Mutating a minibinder against an HD domain-containing protein from Nitratireductor

Target sequence: MNPFQQMIVLQAEAVATVAHSAIGQKRRYTDEPYINHPRAVVELVKQAKDVDHEMIAAAWMHDVLEDTHVTHEQIHDWFGPGIYKMVADLTNCPLELGNRQTRFEINRDRLAISSPRVKTIKVCDLIHNTSSIVEHDPKFAKLYLKEKRELLEVALREADLCLWAQAYGMVQ

Starting binder: MSKKKKKVAAELLEIAKEMADILSDIDGEAYKEIEELMKKFNMDKPEEKSGEELFAFLDALMEKLAKWIKKAMK

The predicted pose of the binder on its target:
């Protein structure tokens, strides 16, 4: 990465670090600092064949709009429309839009029309989340695995092939 | 402030120092601005920062860097 690209990635790390910590967010099941999740997702995204600095920045911030007080306008102004679009595409719909099945369908359909880069980040997100849920909540895992298997088959096929195959093997 | 907030403030300071290190080699004016910003916000004492103070520093830092990137990409 050139110095400008490195700076953009550092900015994204700084935003995620402050935003998740300001609300005291912890990982479900392990109670560790939430920042450990985007950090792990970034390490997976770096394994993608055609990874770029925008993907790494979006991976750092992929839960920032969903979970924190950081706004859509702030991400757009700080990072521009390209990175903003990726983060927005990775942001789940509001809880008030419906029950779990309705929200799954809305989120699946949004991801189905997203870029291969966004799909790759979502695949990495699934890899990290799947191991935690299977280990710590085996009763919920059955529903989770069914949903994620459908998501991978229907919406995420254009993701990085190796990462997609890894995720698909984990959700069987 | 909890141990976890103290750790976050230290992590933000380390990120800002890494940004400054990158700038020190390529844009001395931008480097000086980031150093002045860390001094203005007393970031040498990260354990004393509230969440609001950390966000204020982040916002100021992001504003400076976004302007620098836009200028450099012209």
């Amino acid at each position: 990465m050139n110095p400008f690209q490195q700076m953009i990635v550092l900015q994204a790390e700084a935003v995620a670090t402050v935003a998740h910590s300001a609300i005291g967010q912890k990982r479900r099941y392990t109670d560790e600092p939430y920042i450990n999740h985007p950090r792990a997702v970034v390490e997976l995204v770096k394994q993608a064949k055609d990874v770029d600095h925008e993907m790494i920045a979006a991976a750092w911030m992929h839960d920032v709009l969903e979970d924190t007080h950081v706004t859509h306008e702030q991400i757009h102004d700080w990072f521009g429309p390209g990175i903003y679009k990726m983060v927005a595409d990775l942001t789940n719909c509001p809880l008030e839009l419906g029950n779990r099945q309705t929200r799954f369908e809305i989120n699946r359909d949004r991801l189905a029309i997203s870029s291969p880069r966004v799909k790759t980040i979502k695949v990495c997100d699934l890899i990290h989340n799947t191991s935690s849920i299977v280990e710590h909540d085996p009763k919920f895992a059955k529903l989770y695995l069914k949903e994620k298997r459908e998501l991978l088959e229907v919406a995420l096929r254009e993701a990085d092939l190796c990462l997609w195959a890894q995720a698909y093997g984990m959700v069987q | 402030m909890s141990k976890k907030k103290k750790k976050v403030a230290a992590e933000l300071l380390e990120i800002a120092k890494e940004m400054a290190d990158i700038l020190s080699d390529i844009d001395g004016e931008a480097y000086k601005e980031i150093e002045e910003l860390m001094k203005k916000f007393n970031m040498d004492k990260p354990e004393e920062k509230s969440g609001e103070e950390l966000f204020a520093f982040l916002d100021a830092l992001m504003e400076k860097l976004a302007k620098w990137i836009k200028k450099a990409m012209k």

Every structure described here, and every gain, loss or lack of change, is a computed estimate rather than a measurement.

Mutant 1. The starting binder, as the first parent, received M19->L + L58->A + K64->A + W68->Y. M19, in helix 1, touched target M7, L10 and Q11. In helix 3, L58 touched target A14, V15 and V18, W68 touched target F4 and M7, and K64 had no lasting contact. With these mutations, predicted association deteriorated sharply. The mutant could not be placed reliably on the target, and no single mutation could be blamed.

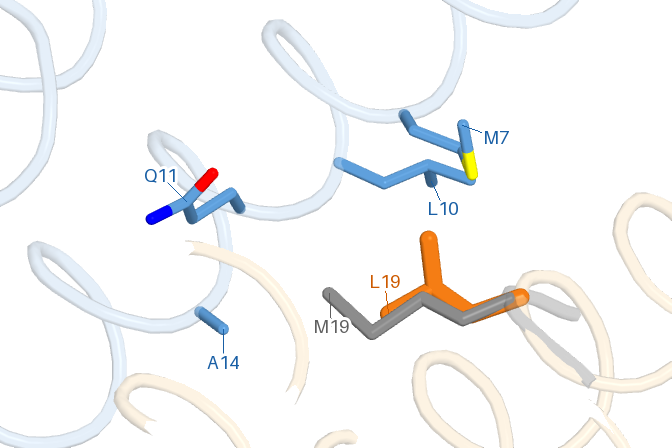
M19->L near target M7, L10, Q11 and A14, with the old side chain gray, the new one orange and target residues blue. In every panel, a dashed line is a polar contact in that particular model; the text goes by what most predictions agree on, which may be fewer bonds.

Mutant 2. The mutations were E11->D + I26->D + L65->H + I69->N. E11 grazed target T17 and R39, I26 touched target P3, L65 target M7 and Q11, and I69 target M7. For predicted binding, the set was detrimental. D11 formed a salt bridge with target R39, H65 met target W78, and N69 touched target F4 and hydrogen-bonded to target Q11, while D26 made no lasting contact. The new polar interactions perhaps failed to repay the lost hydrophobic packing.

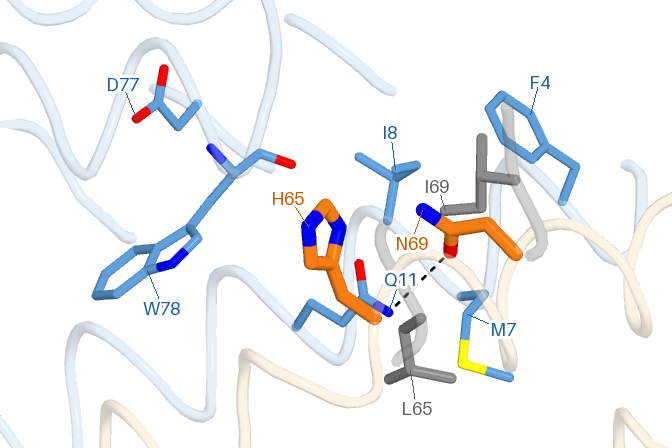
I69->N and L65->H near target F4, M7, Q11 and W78.

Mutant 3. K4->D replaced a helix 1 lysine lying against the like-charged target K26. The mutation left the modelled complex about as stable, and was not kept. D4 formed a salt bridge with target K26, and binder E11 gained one with target R39. Such pairs may contribute little when water competes for the charges.

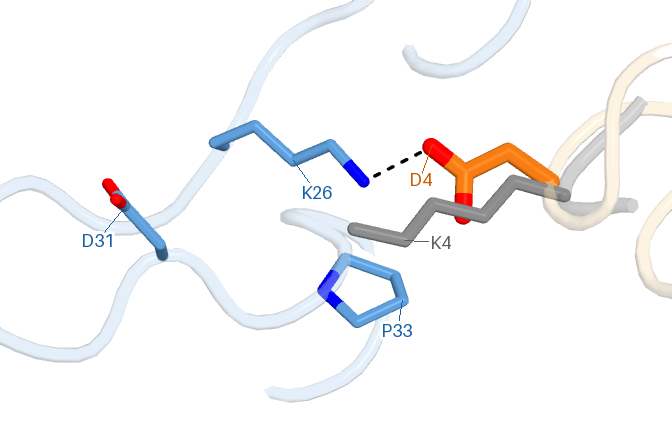
K4->D near target K26, D31 and P33.

Mutant 4. M19->W put a double ring where methionine touched target M7, L10 and Q11. Relative to the parent, it was predicted to strongly disfavor complex formation. W19 kept target L10 and Q11 but exchanged M7 for A14. The rigid indole probably fitted poorly in a space that suited a flexible chain.

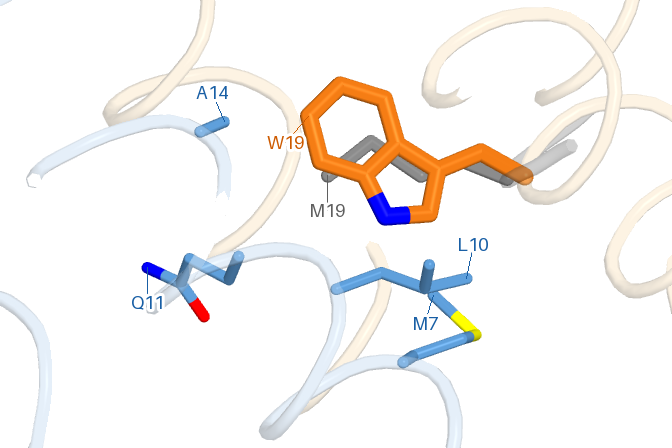
M19->W near target M7, L10, Q11 and A14.

Mutant 5. I26->L altered the helix 1 residue resting on target P3. With this mutation, predicted association held, and the parent was retained. Leucine made the same contact, suggesting that the branching of the side chain mattered little here.

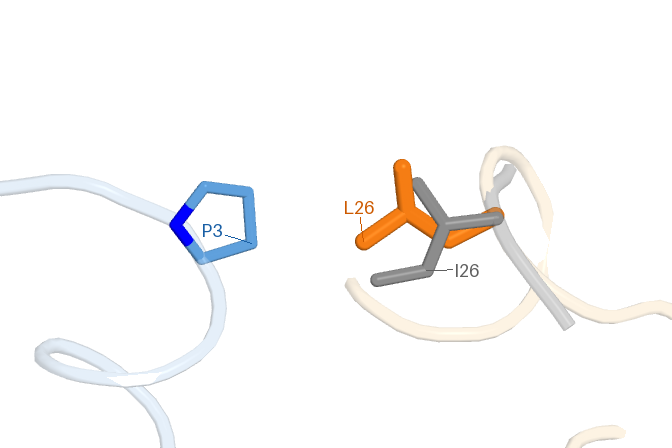
I26->L beside target P3.

Mutant 6. The parent received K4->D + M19->L + I22->P + L58->G. K4 neighbored target K26, M19 touched target M7, L10 and Q11, I22 target P3 and M7, and L58 target A14, V15 and V18. For predicted binding, the combination was highly detrimental. No dependable bound arrangement emerged. Proline and glycine both tend to destabilize helices, and glycine also removed the side chain at 58, so either could have contributed.

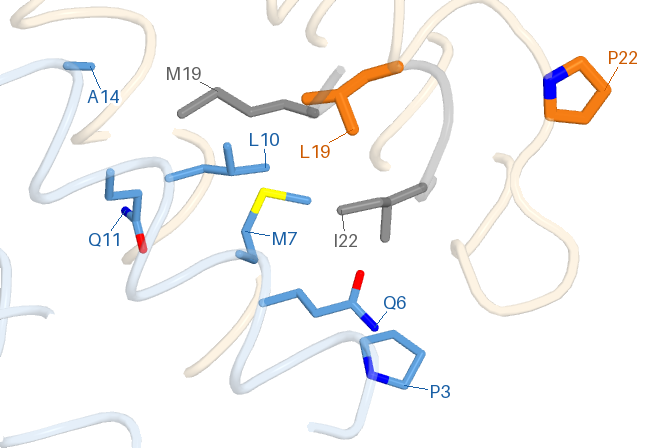
M19->L and I22->P, laid onto the parent's pose, near target P3, M7, L10 and Q11.

Mutant 7. The mutations were M19->L + I22->V + S24->A + M62->Q. M19 and I22 both touched target M7 and nearby residues, S24 had no lasting contact, and M62, in helix 3, lay against target Q11, V15, W78 and F79. The set greatly destabilized the modelled complex, leaving the binder's position uncertain. A polar amide in the largely hydrophobic surroundings of 62 was a plausible cause, though it was not tested alone.

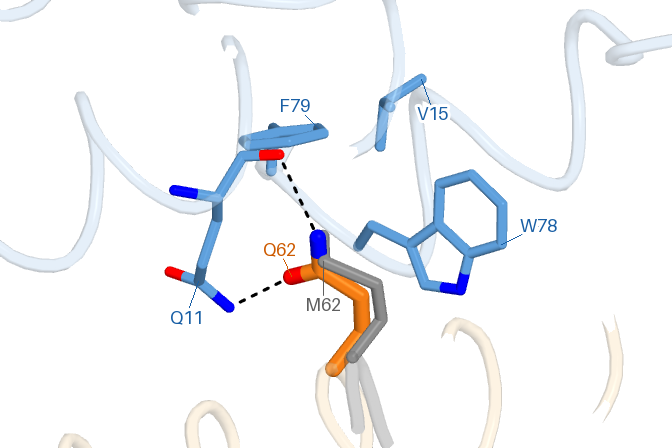
M62->Q near target Q11, V15, W78 and F79.

Mutant 8. This mutant combined E11->P + M19->Y + I26->R + F55->I. E11 grazed target T17 and R39, M19 touched target M7, L10 and Q11, I26 target P3, and F55, in helix 3, target V18, A19, A22 and V70. Relative to the parent, the combination was predicted to strongly disfavor complex formation. The binder shifted: P11 met target T17, Y19 lost target Q11, R26 had no lasting partner, and I55 only brushed target Q74. A helix-breaking proline, a ring at 19 and lost packing at 55 were all possible causes.

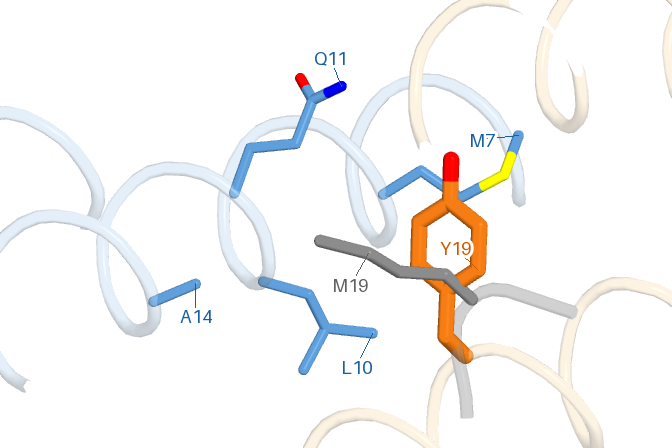
M19->Y near target M7, L10, Q11 and A14.

Mutant 9. M19->F placed a phenyl ring at the position touching target M7, L10 and Q11. With this mutation, predicted association deteriorated sharply. F19 kept those partners, but binder L12 lost target A14 and binder L65 lost target M7. As with tryptophan and tyrosine, the ring seemed too bulky or rigid, here perhaps disturbing the packing around it.

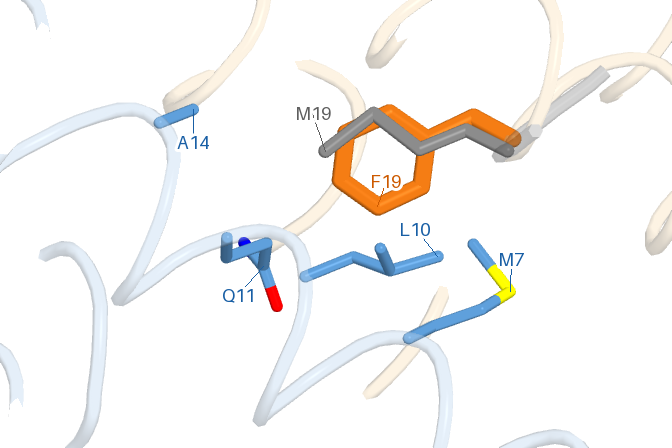
M19->F near target M7, L10, Q11 and A14.

Mutant 10. L58->A shortened the helix 3 side chain that lay against target A14, V15 and V18. For predicted binding, it was highly detrimental. A58 reached only target V18. Binder L12 lost target A14, and binder M19 and M62 lost target Q11, although I69 and M73 gained target F4. Leucine apparently filled a central hydrophobic space, and its removal may also explain mutants 1 and 6.

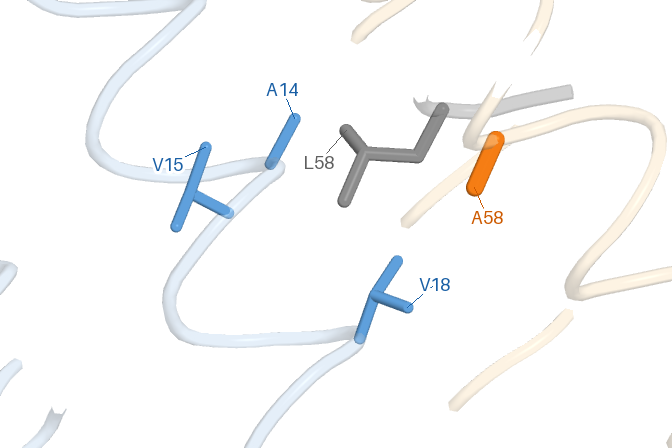
L58->A near target A14, V15 and V18.

Mutant 11. E11->H changed a helix 1 glutamate that only skimmed target T17 and R39. The modelled stability of the complex was essentially unchanged, and the mutation was not kept. H11 rested on target T17 and hydrogen-bonded to target E13, but this position was probably too peripheral for those contacts to add much.

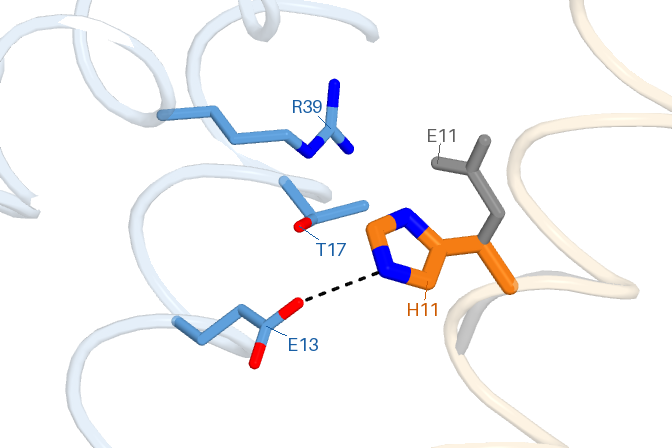
E11->H near target E13, T17 and R39.

Mutant 12. I69->R replaced an isoleucine, late in helix 3, that touched target M7. Relative to the parent, it was predicted to favor complex formation, and this mutant became the new parent. R69 lay against target I8 and hydrogen-bonded to target Q11, while binder M62 lost target F79. Arginine probably suited the site by pairing a long aliphatic stem with a polar tip. The shorter N69 had also bonded to target Q11 in mutant 2, but without reaching I8 and amid other mutations.

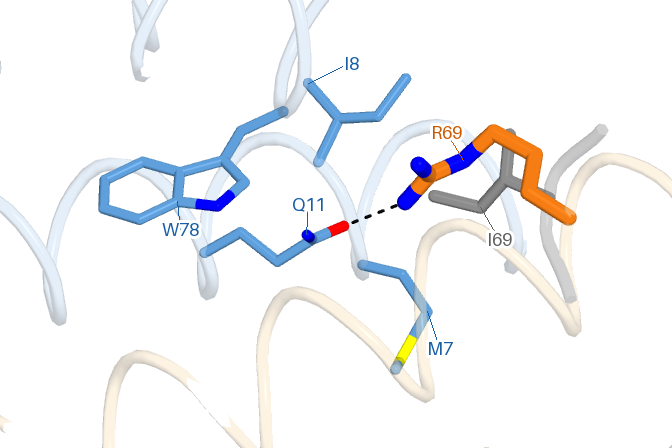
I69->R near target M7, I8, Q11 and W78.

Mutant 13. The new parent received Y31->A + E35->L + L58->A + L61->V. Y31 and E35, in helix 2, and L61, in helix 3, had no lasting target contacts, whereas L58 touched target A14, V15 and V18. With these mutations, predicted association deteriorated sharply. A58 only brushed target V18, and the others still made no lasting contact. Given mutant 10, L58->A probably sufficed, although effects on the binder's own fold could not be excluded.

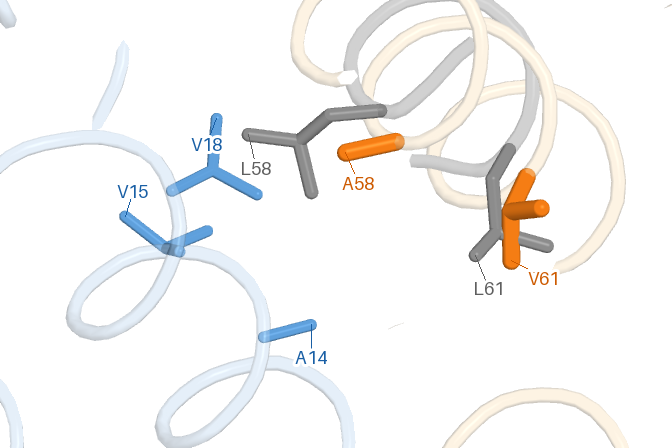
L58->A and L61->V near target A14, V15 and V18.

Mutant 14. E18->A trimmed a helix 1 glutamate touching target L10. For predicted binding, it was neutral, and the parent was retained. Alanine still reached target L10, suggesting that the contact needed only the base of the side chain.

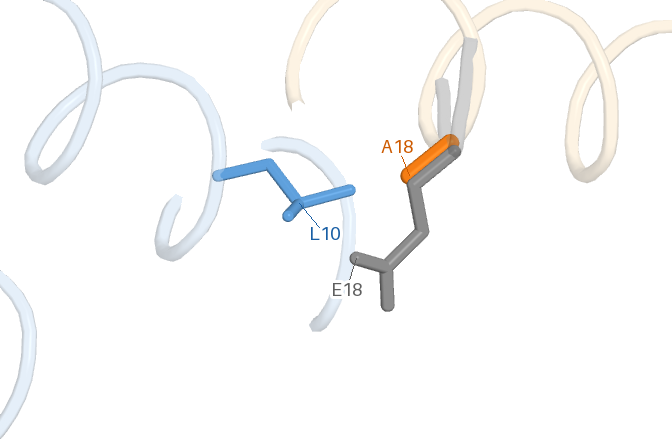
E18->A beside target L10.

Mutant 15. The mutations were I15->A + E18->L + M62->Q + L65->R. In helix 1, I15 touched target L10, E13 and A14, and E18 target L10. In helix 3, M62 touched target Q11, V15 and W78, and L65 target M7 and Q11. The set greatly destabilized the modelled complex, and no trustworthy placement was found. Shrinking I15 while making 62 and 65 polar probably eroded the hydrophobic face, though the separate effects were unresolved.

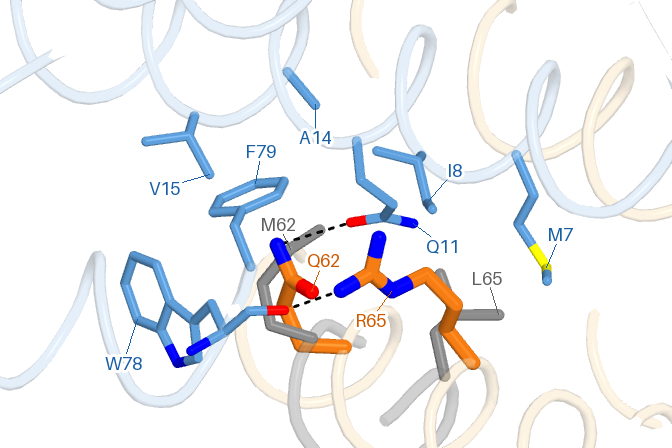
M62->Q and L65->R near target M7, Q11, V15 and W78.

Mutant 16. This mutant combined K4->D + M19->L + D59->Q + E63->D. K4 neighbored target K26, and M19 touched target M7, L10 and Q11. In helix 3, D59 grazed target W78 and E63 had no lasting contact. Relative to the parent, the combination was predicted to favor complex formation, and it was kept. D4 formed a salt bridge with target K26, L19 retained methionine's partners, Q59 rested against target W78, and D63 hydrogen-bonded to that tryptophan. Closer engagement of target W78 may have helped, but no single mutation could be credited. Leucine was evidently tolerated at 19, so the losses in mutants 1, 6 and 7 more likely came from the accompanying mutations.

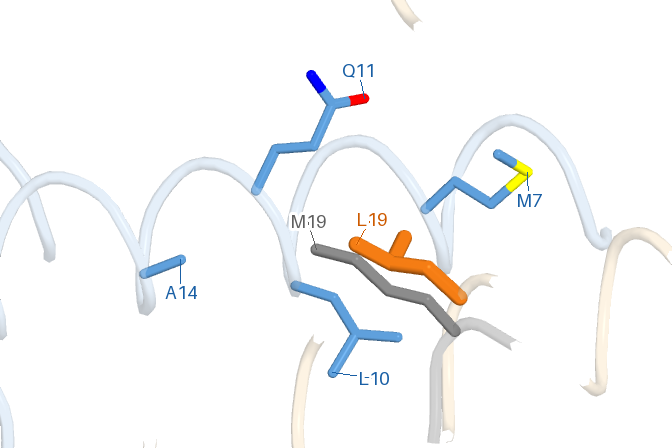
M19->L near target M7, L10, Q11 and A14.

Mutant 16 was the best design overall, carrying K4->D + M19->L + D59->Q + E63->D + I69->R. It was predicted to bind better than the starting binder, with a confidently modelled interface.

Final binder: MSKDKKKVAAELLEIAKELADILSDIDGEAYKEIEELMKKFNMDKPEEKSGEELFAFLQALMDKLAKWRKKAMK

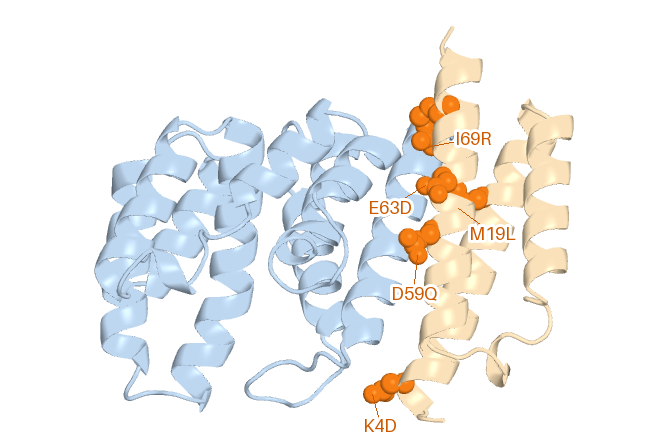
The whole final complex, with the target pale blue, the binder pale orange and side chains that differ from the start as orange spheres.

Against this target, the predictions favored a hydrophobic face, formed by binder helices 1 and 3, covering the target helix from F4 to V18. The clearest needs were a side chain of leucine's size at binder 58, against target A14, V15 and V18, and methionine or leucine at binder 19, against target M7, L10 and Q11. Binder I15, I22, F55, M62, L65 and W68 completed this face and seemed best kept nonpolar, although they were only mutated in combinations.

Around that core, the predictions favored arginine at binder 69, reaching target I8 and Q11. They also favored, as part of one group, Q59 and D63 beside target W78 and D4 opposite target K26. Binder positions 4, 11, 18 and 26 each accepted a single mutation with little effect. The changes to avoid were aromatic rings at 19, small residues at 58 and, less certainly, polar residues at 62 and 65 or prolines within helix 1.